Scientist: The target is an adhesin domain-containing protein from Enterobacteriaceae: MLSGKHVSQLLGVVTFSLGLLTTPAEAKRYDWSLPENGTLTVNIARGALLIMTRDDGKSQVSLDVQKINIARESTLTTRKIIGEIPSEEPQWSLAGQAATLTLPAPSDIDLQKVKGVTAALILPSTGQYEINGTLSDVYLKGTKNNIRINVVNGKVIAQNAAAGTISIDVMKGSISTEAMKSDLSLKLRSGSLTDKDSTGAMVVDLVNGDLTLNSSAKSINIRQTTGKQTINALVCETFSNDLQTGNGTVRLGMPLVKGHIFSADGEITTIIPAGWQGKIVADGVTGNNIVNRLSEQKPIPVKPPLSDERLELVQGQTGTSEIALSTIGGVFTIQPSEPGSK

The starting minibinder is: RRYRLEVRVSLEKGRWVIEARFLDEDGNPALPGSYVRLSRKIKEMDRDKVERIAAAFIEFIERWLGKRLEITKLEYERKGDTYNLIAYLREIN

Predicted starting complex, target first:
């Protein structure tokens, strides 16, 4: 018996430095068929997963495992380590129409101490998919499907989805989306959430952290408990933003038909383009909540039960477009855009 | 389902401190962010303003839950510069 690596030396053209050339073992490829109308759940407890969609209409799920690190190296020697190493084989099971793919995983004790699995996954353009990670990073690139991603701790980066609905739920870490034509449901308990140039309808639920949107979505709905917001929503037609506590800058655009901005205790600057036509109503529950920089008009005292002061502005000709702002203890500044801003 | 909103408003060093807690019927936090604390310089505080503050919090909670809420009972007490209000709430269709 010659080991495969040393037999490659006989193969003459290979030298021992060419062991790298004769060992494509970093890339192992697996293929499975997904039943028609099937679902696939993918589990990646530790590591990084790139997800793409096939362009050829085939029903095969392809996994390309690039790197596996699921057991610690021993400093005492390598004695008996092999018998205690978790399996390096992905596990596929099928029950009816529901498939499950579990990537190689370290033990719970080693979960944070090793790097896990690095792999690429190519999905059929049909079917329904769920990705579950624990200490994992997930990358979506050019997908066409409905995909649900749940990560306890890690980052999700999604780019160029062409269709469908993408649902991302991260407990701790980050979400970054770019150029997504899919509808987006983004949920993050703690960390940073960013979007750039996505056009699909957007729903955001952020508990604690920083929100940065440079969005091309026509519909945006935001719920944020605490933190900072920087929002550019220049083509948005329907905008809703509830920020319980924190600070924000919200830049709206000419197509806006309906806007809602609420904060319990925050400083939010809302930037309105010159020439936008519609009605702005701002309510301050505790008084001294509203700063108008669109005109010289001041908030007036009111008796209706929900606010202590109200600002009503009509911009341009009468229409049906409107923005409603309301705060309990925050400060809302409403101001025009700078010349040349986009 | 049933909830309660507890609102406490007190004067501290020239500022009114407003605390709101949104609780389920067992007294546990009902939502992420079920506790809000804010501080403001406010000219006057009275029962009407405390009730308006509570109503604003209820509207926020309705948006967060996606449900309408009905006040089934309202308790109110003032001791000096401290106002306490409890709104008992029920989900409705």
């Amino acid at each position: 018996m010659l080991s495969g690596k040393h037999v490659s030396q006989l193969l003459g053209v290979v030298t021992f430095s060419l062991g790298l050339l004769t060992t494509p073992a970093e890339a192992k490829r697996y293929d499975w068929s997904l039943p028609e109308n099937g679902t696939l759940t993918v589990n990646i407890a530790r590591g990084a997963l790139l997800i793409m969609t096939r362009d050829d209409g085939k029903s095969q799920v392809s996994l390309d495992v690039q790197k596996i690190n699921i057991a610690r190296e021993s400093t005492l020697t390598t004695r008996k380590i092999i018998g205690e190493i978790p399996s390096e084989e992905p596990q596929w099971s099928l029950a009816g129409q529901a498939a499950t793919l579990t990537l190689p995983a370290p033990s719970d004790i080693d979960l944070q101490k090793v790097k896990g699995v690095t792999a690429a996954l190519i999905l059929p353009s049909t079917g329904q998919y769920e990705i579950n990670g624990t200490l994992s990073d997930v990358y979506l690139k050019g997908t066409k499907n409905n995909i649900r991603i749940n990560v306890v701790n890690g980052k999700v980066i999604a780019q160029n989805a062409a269709a469908g609905t993408i649902s991302i739920d991260v407990m701790k870490g980050s979400i970054s989306t770019e150029a997504m034509k899919s509808d987006l449901s983004l949920k993050l308990r703690s960390g940073s959430l960013t979007d750039k140039d996505s056009t699909g309808a957007m729903v955001v639920d952020l508990v604690n952290g920083d929100l940065t949107l440079n969005s091309s979505a026509k519909s945006i709905n935001i719920r944020q408990t605490t933190g900072k917001q920087t929002i550019n929503a220049l083509v948005c037609e329907t905008f809703s933003n509830d920020l319980q506590t924190g600070n924000g800058t919200v830049r709206l655009g000419m197509p806006l038909v309906k806007g809602h901005i609420f904060s319990a205790d925050g400083e939010i600057t809302t930037i309105i383009p010159a020439g936008w036509q519609g009605k702005i109503v701002a309510d301050g529950v505790t008084g001294n909540n509203i700063v108008n920089r669109l005109s010289e008009q001041k908030p007036i005292p009111v008796k209706p039960p929900l606010s202590d002061e109200r600002l009503e502005l009509v911009q341009g000709q009468t229409g049906t477009s409107e923005i409603a702002l309301s705060t309990i203890g925050g400060v809302f500044t409403i101001q025009p855009s700078e010349p040349g801003s986009k | 389902r049933r909830y309660r909103l507890e609102v406490r408003v007190s004067l501290e060093k020239g500022r009114w401190v407003i605390e709101a807690r949104f609780l389920d019927e067992d007294g546990n936090p009902a939502l992420p962010g079920s506790y809000v604390r804010l501080s403001r310089k406010i000219k006057e505080m009275d029962r009407d303003k405390v009730e308006r503050i509570a109503a604003a919090f209820i509207e926020f909670i309705e948006r967060w839950l996606g449900k309408r809420l009905e006040i089934t009972k309202l308790e109110y007490e003032r001791k000096g510069d401290t106002y306490n209000l409890i709104a008992y709430l029920r989900e409705i269709n």

Where do they meet?

Colleague: The binder's helix 1 and strand 4 face target strands carrying Asp242 and Phe262, and loops carrying Gln244, Thr286 and Ile328. Residues numbered above 200 are the target's; the others discussed are the binder's. All structures and binding outcomes here are computed, not measured.

Scientist: What does R40Y, on strand 4, do in the first round?

Colleague: Predicted affinity falls sharply. Arg40 hydrogen-bonds to the target backbone at Gly287, Asn288 and Gly329, which tyrosine probably cannot reproduce. No reliable bound arrangement emerges.

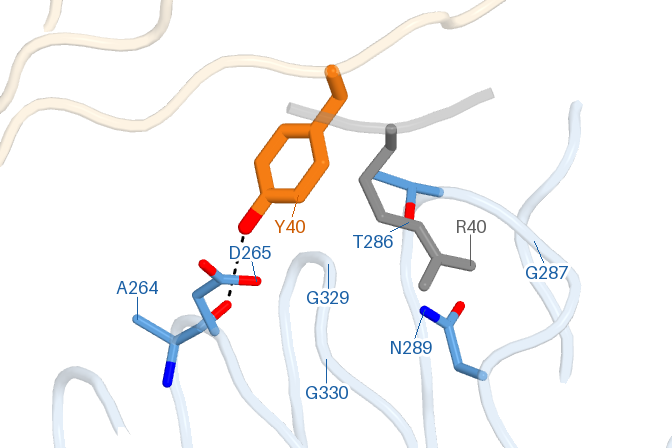
R40Y near target Gly287 and Gly329, with the old side chain gray, the new orange and target residues blue. Each close-up shows one of several predicted models, with close polar atoms joined by dashes; the discussion ignores those that don't recur across predictions.

Scientist: And R40S with A56I, on helix 1?

Colleague: Predicted binding is weaker. Ser40 touches Thr286 but seems too short for arginine's hydrogen bonds. Ile56 keeps Ile328 and adds Phe262. Either change could be responsible.

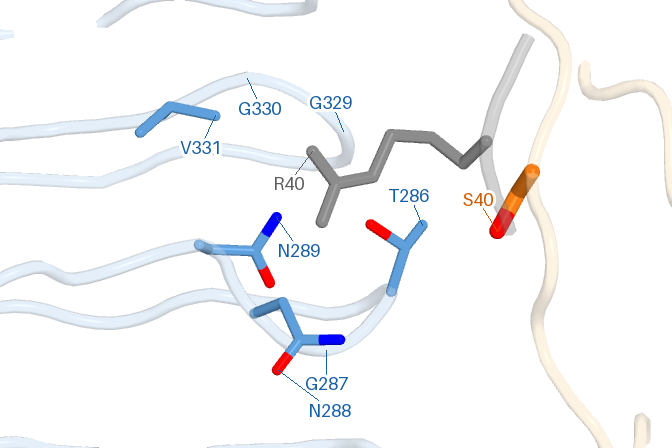
R40S near target Thr286, Asn288 and Gly329.

Scientist: What about L38R, on strand 4?

Colleague: It is a far poorer predicted binder, with no dependable placement. Leu38 lies against Asp265 and Gly329, a spot that may need nonpolar packing despite the nearby negative charge.

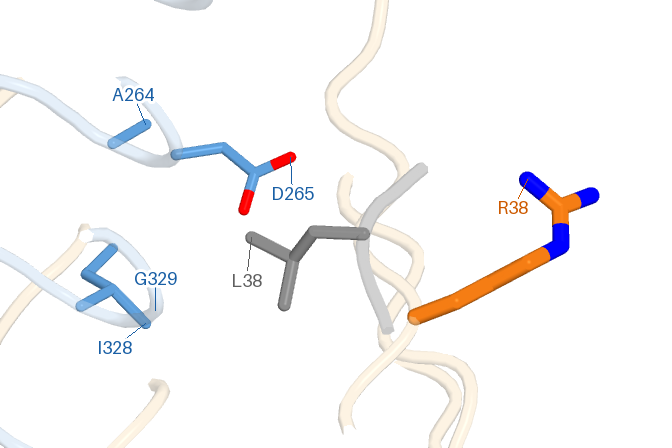
L38R near target Asp265 and Gly329.

Scientist: How does I53W fare, on helix 1?

Colleague: It scores far below the start. Trp53 keeps Thr286 and adds Val285, but Arg40 loses its Asn288 hydrogen bond and Ile42 leaves Thr286. The bulky ring may disturb the fit along this loop.

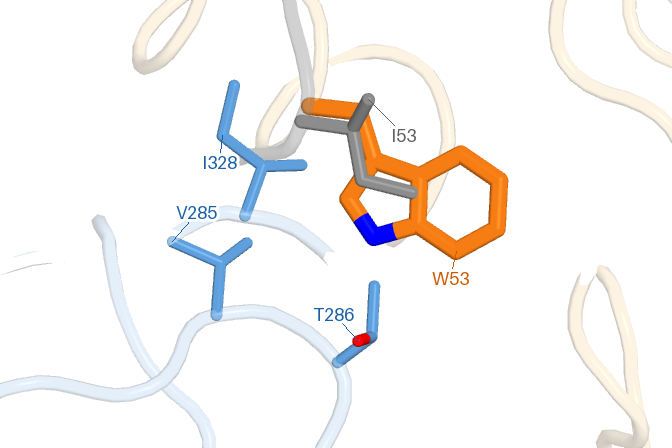
I53W near target Val285 and Thr286.

Scientist: What happens with R40K?

Colleague: Predicted affinity rises, and this becomes the reference for further changes. Lys40 retains hydrogen bonds to the Asn288 and Gly329 backbones, drops Gly287 and touches Thr286. Its flexible, positive side chain plausibly suits backbone carbonyls, though the contacts don't clearly explain its advantage.

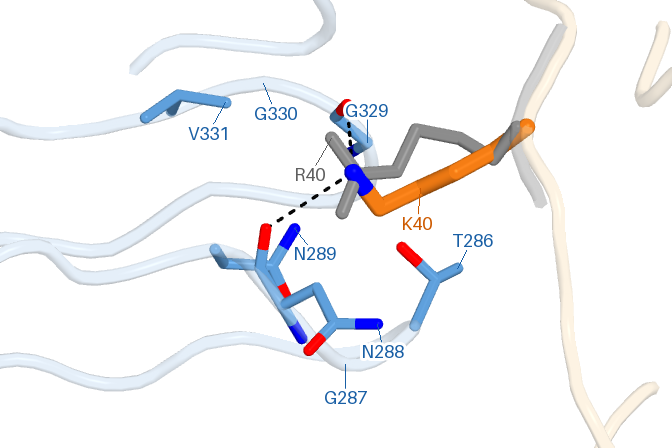
R40K near target Thr286, Asn288 and Gly329.

Scientist: And L38F together with I61Y, on helix 1?

Colleague: The pair is expected to enhance affinity, and both join Lys40 in the reference. Phe38 keeps leucine's partners and spreads onto Thr286 and Ile328. Tyr61 hydrogen-bonds to Gln244, where isoleucine had no lasting contact. Broader packing and the new bond could each help, but this round cannot separate them.

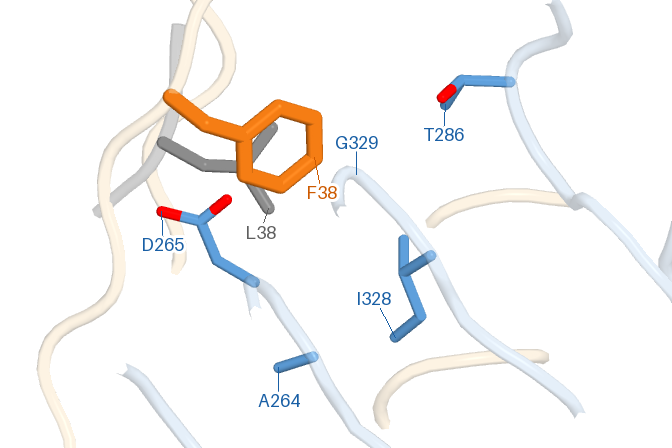
L38F near target Asp265, Thr286 and Ile328.

Scientist: What does F60M do, on helix 1?

Colleague: Predicted affinity is about level, so Phe60 stays. Methionine still covers Gln244 and Phe262, trading Ser263 for Asp242. An aromatic ring seems dispensable here.

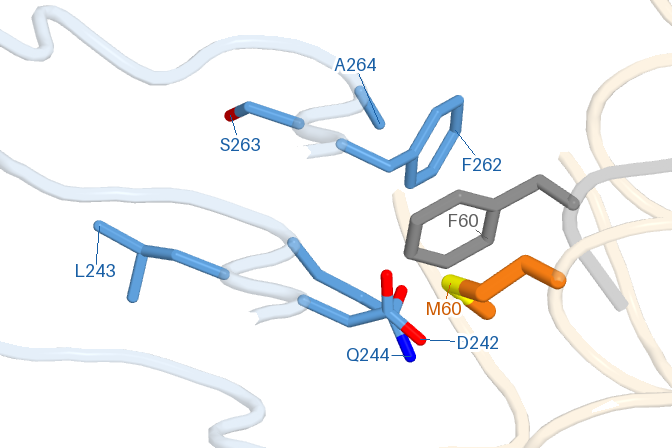
F60M near target Asp242, Gln244 and Phe262.

Scientist: How about F38M with A56I?

Colleague: Predicted binding is much weaker. Met38 gains Ala264 but loses Thr286 and Gly329, while Ile56 trades Val285 for Phe262. Lys40 forms a salt bridge with Asp265 and loses its backbone hydrogen bonds, which in this reference reach Gly287 and Asn288. That loss may matter, but neither change is isolated.

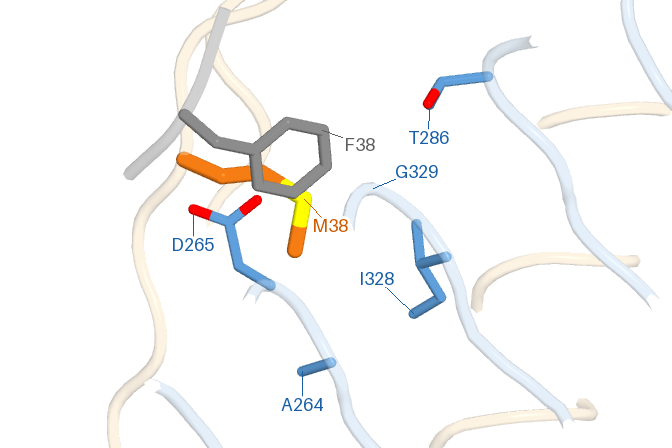
F38M near target Ala264, Asp265 and Ile328.

Scientist: And E6L, on strand 1, with F60M?

Colleague: They score alongside the reference and aren't kept. Neither residue at position 6 steadily touches the target, and Met60 again preserves packing against Gln244 and Phe262.

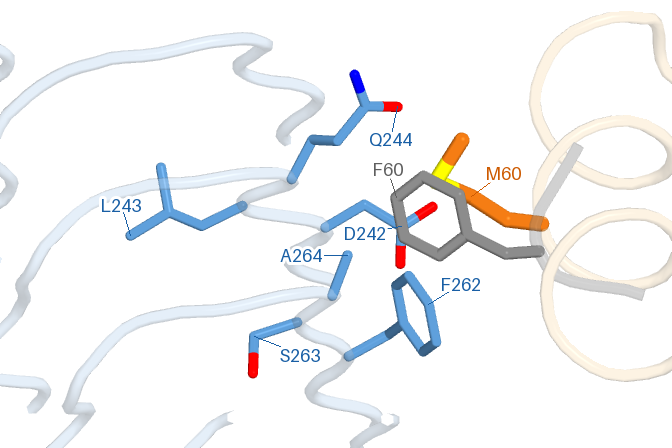
F60M near target Gln244 and Phe262.

Scientist: What comes of V36T, on strand 4?

Colleague: It is expected to reduce affinity. Valine rests against Gln244 and Ala264. Threonine, similarly sized but polar, instead hydrogen-bonds to Gln244, and Tyr61 loses its own bond there. The hydroxyls may compete for that partner.

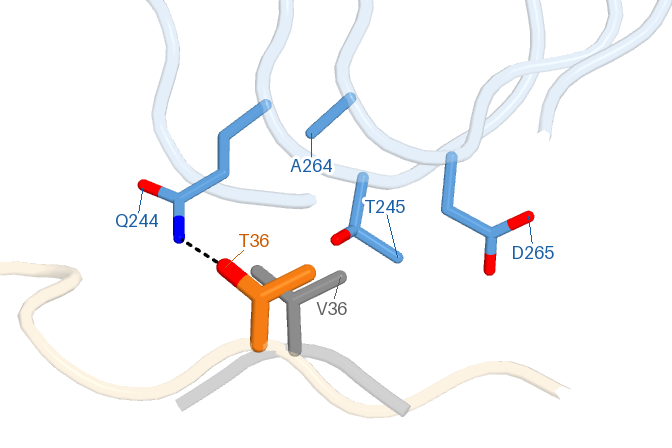
V36T near target Gln244 and Ala264.

Scientist: And Y83H, on strand 6?

Colleague: Predicted binding is essentially unchanged, probably because both side chains lie away from the target. Tyr83 stays.

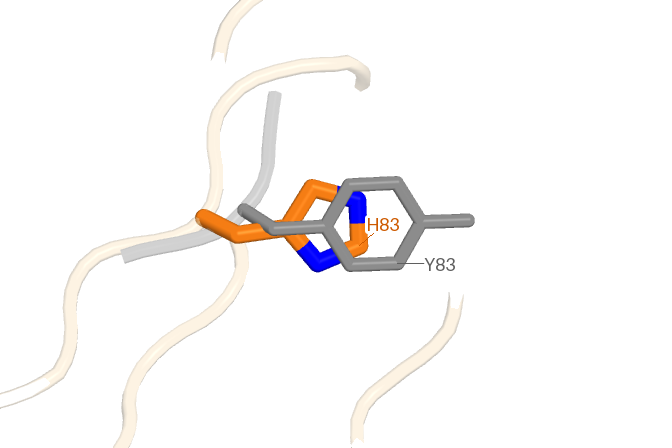
Y83H, with no target residue close enough to draw.

Scientist: What about R63F and W64N, on helix 1?

Colleague: Predicted affinity falls steeply. Phe63 touches His260 but gives up arginine's Asp242 salt bridge, Ser240 hydrogen bond and Phe262 contact. Asn64 keeps Arg223 and adds hydrogen bonds to it and Asp242, yet loses tryptophan's packing across Gln224, Thr225 and Asp242. Lost charge pairing, lost coverage or both could explain it.

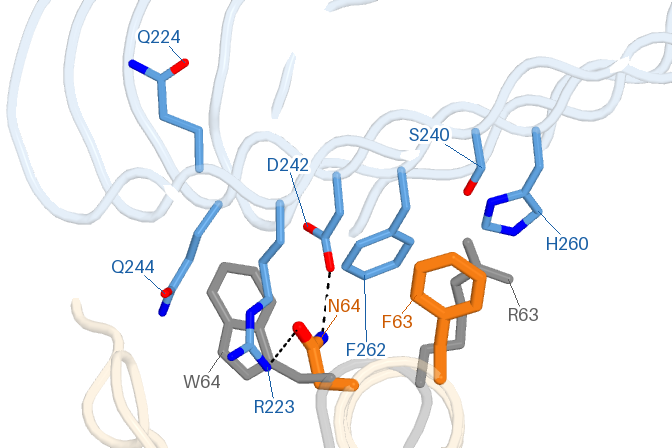
R63F and W64N near target Arg223, Asp242 and His260.

Scientist: How does K40R fare with E77N, on strand 5?

Colleague: It is a comparable predicted binder, so the reference stands. Arg40 makes lysine's backbone hydrogen bonds and also bonds to Gly329. Position 77 has no steady contact either way. Lysine's earlier advantage may depend on the surrounding sequence.

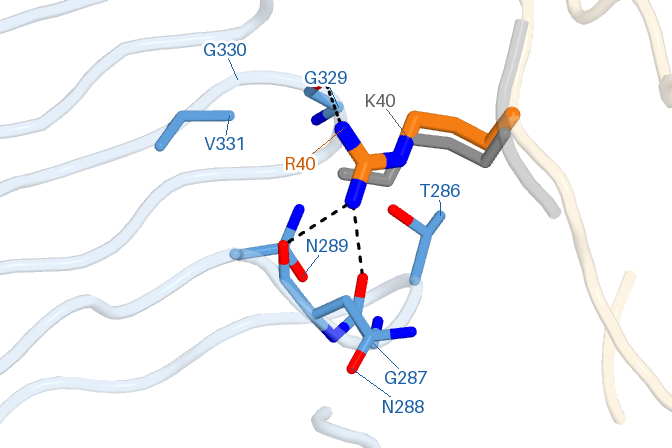
K40R near target Gly287, Asn288 and Gly329.

Scientist: And A56R?

Colleague: It scores below the reference. Arginine keeps alanine's Val285 and Ile328 contacts, adding an Asp283 salt bridge and hydrogen bonds to Ser326 and the Leu306 backbone. However, Val36 leaves Ala264, Phe38 leaves Thr286 and Lys40 loses its Gly287 bond. Accommodating the long side chain may unsettle strand 4.

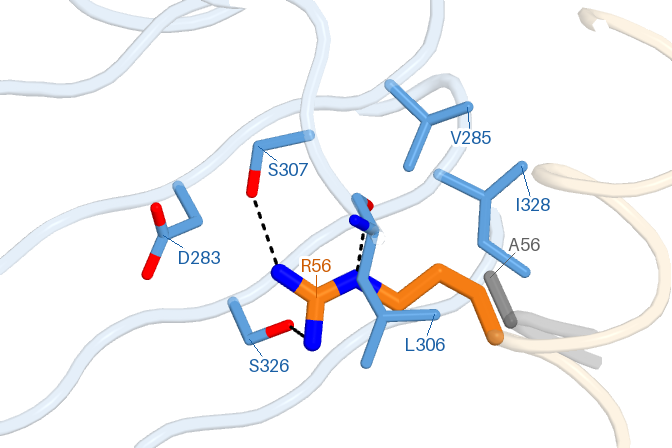
A56R near target Asp283, Val285 and Ile328.

Scientist: Which design comes out best overall?

Colleague: The one carrying R40K, L38F and I61Y, a far better predicted binder than the start, with a confidently modelled interface: RRYRLEVRVSLEKGRWVIEARFLDEDGNPALPGSYVRFSKKIKEMDRDKVERIAAAFIEFYERWLGKRLEITKLEYERKGDTYNLIAYLREIN

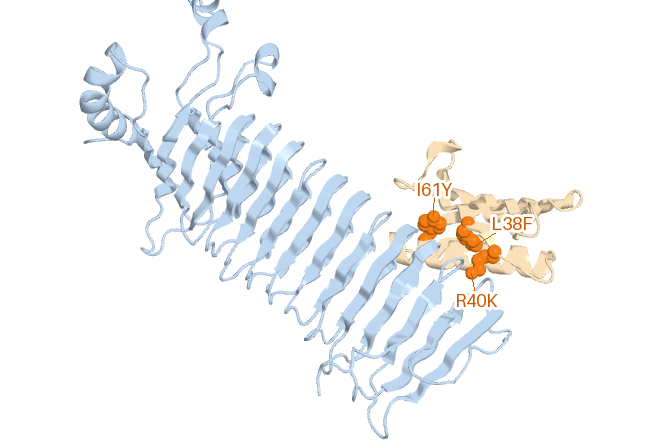
The final complex, target pale blue and binder pale orange, with the R40K, L38F and I61Y side chains as orange spheres.

Scientist: So what does this target want from a binder?

Colleague: On strand 4, the predictions favor nonpolar valine at 36 and lysine or arginine at 40, reaching the target's loop backbone. They favor Phe38 and Tyr61 as a pair, supplying broad packing and a hydrogen bond to Gln244. Helix 1 does well with Ile53, small Ala56, phenylalanine or methionine at 60, and positive Arg63 beside broad Trp64.

They disfavor arginine at 38 or 56, tyrosine at 40, tryptophan at 53 and threonine at 36, as well as R63F with W64N, and A56I with either R40S or F38M. Above all, they argue against adding contacts at the expense of the backbone hydrogen bonds from position 40.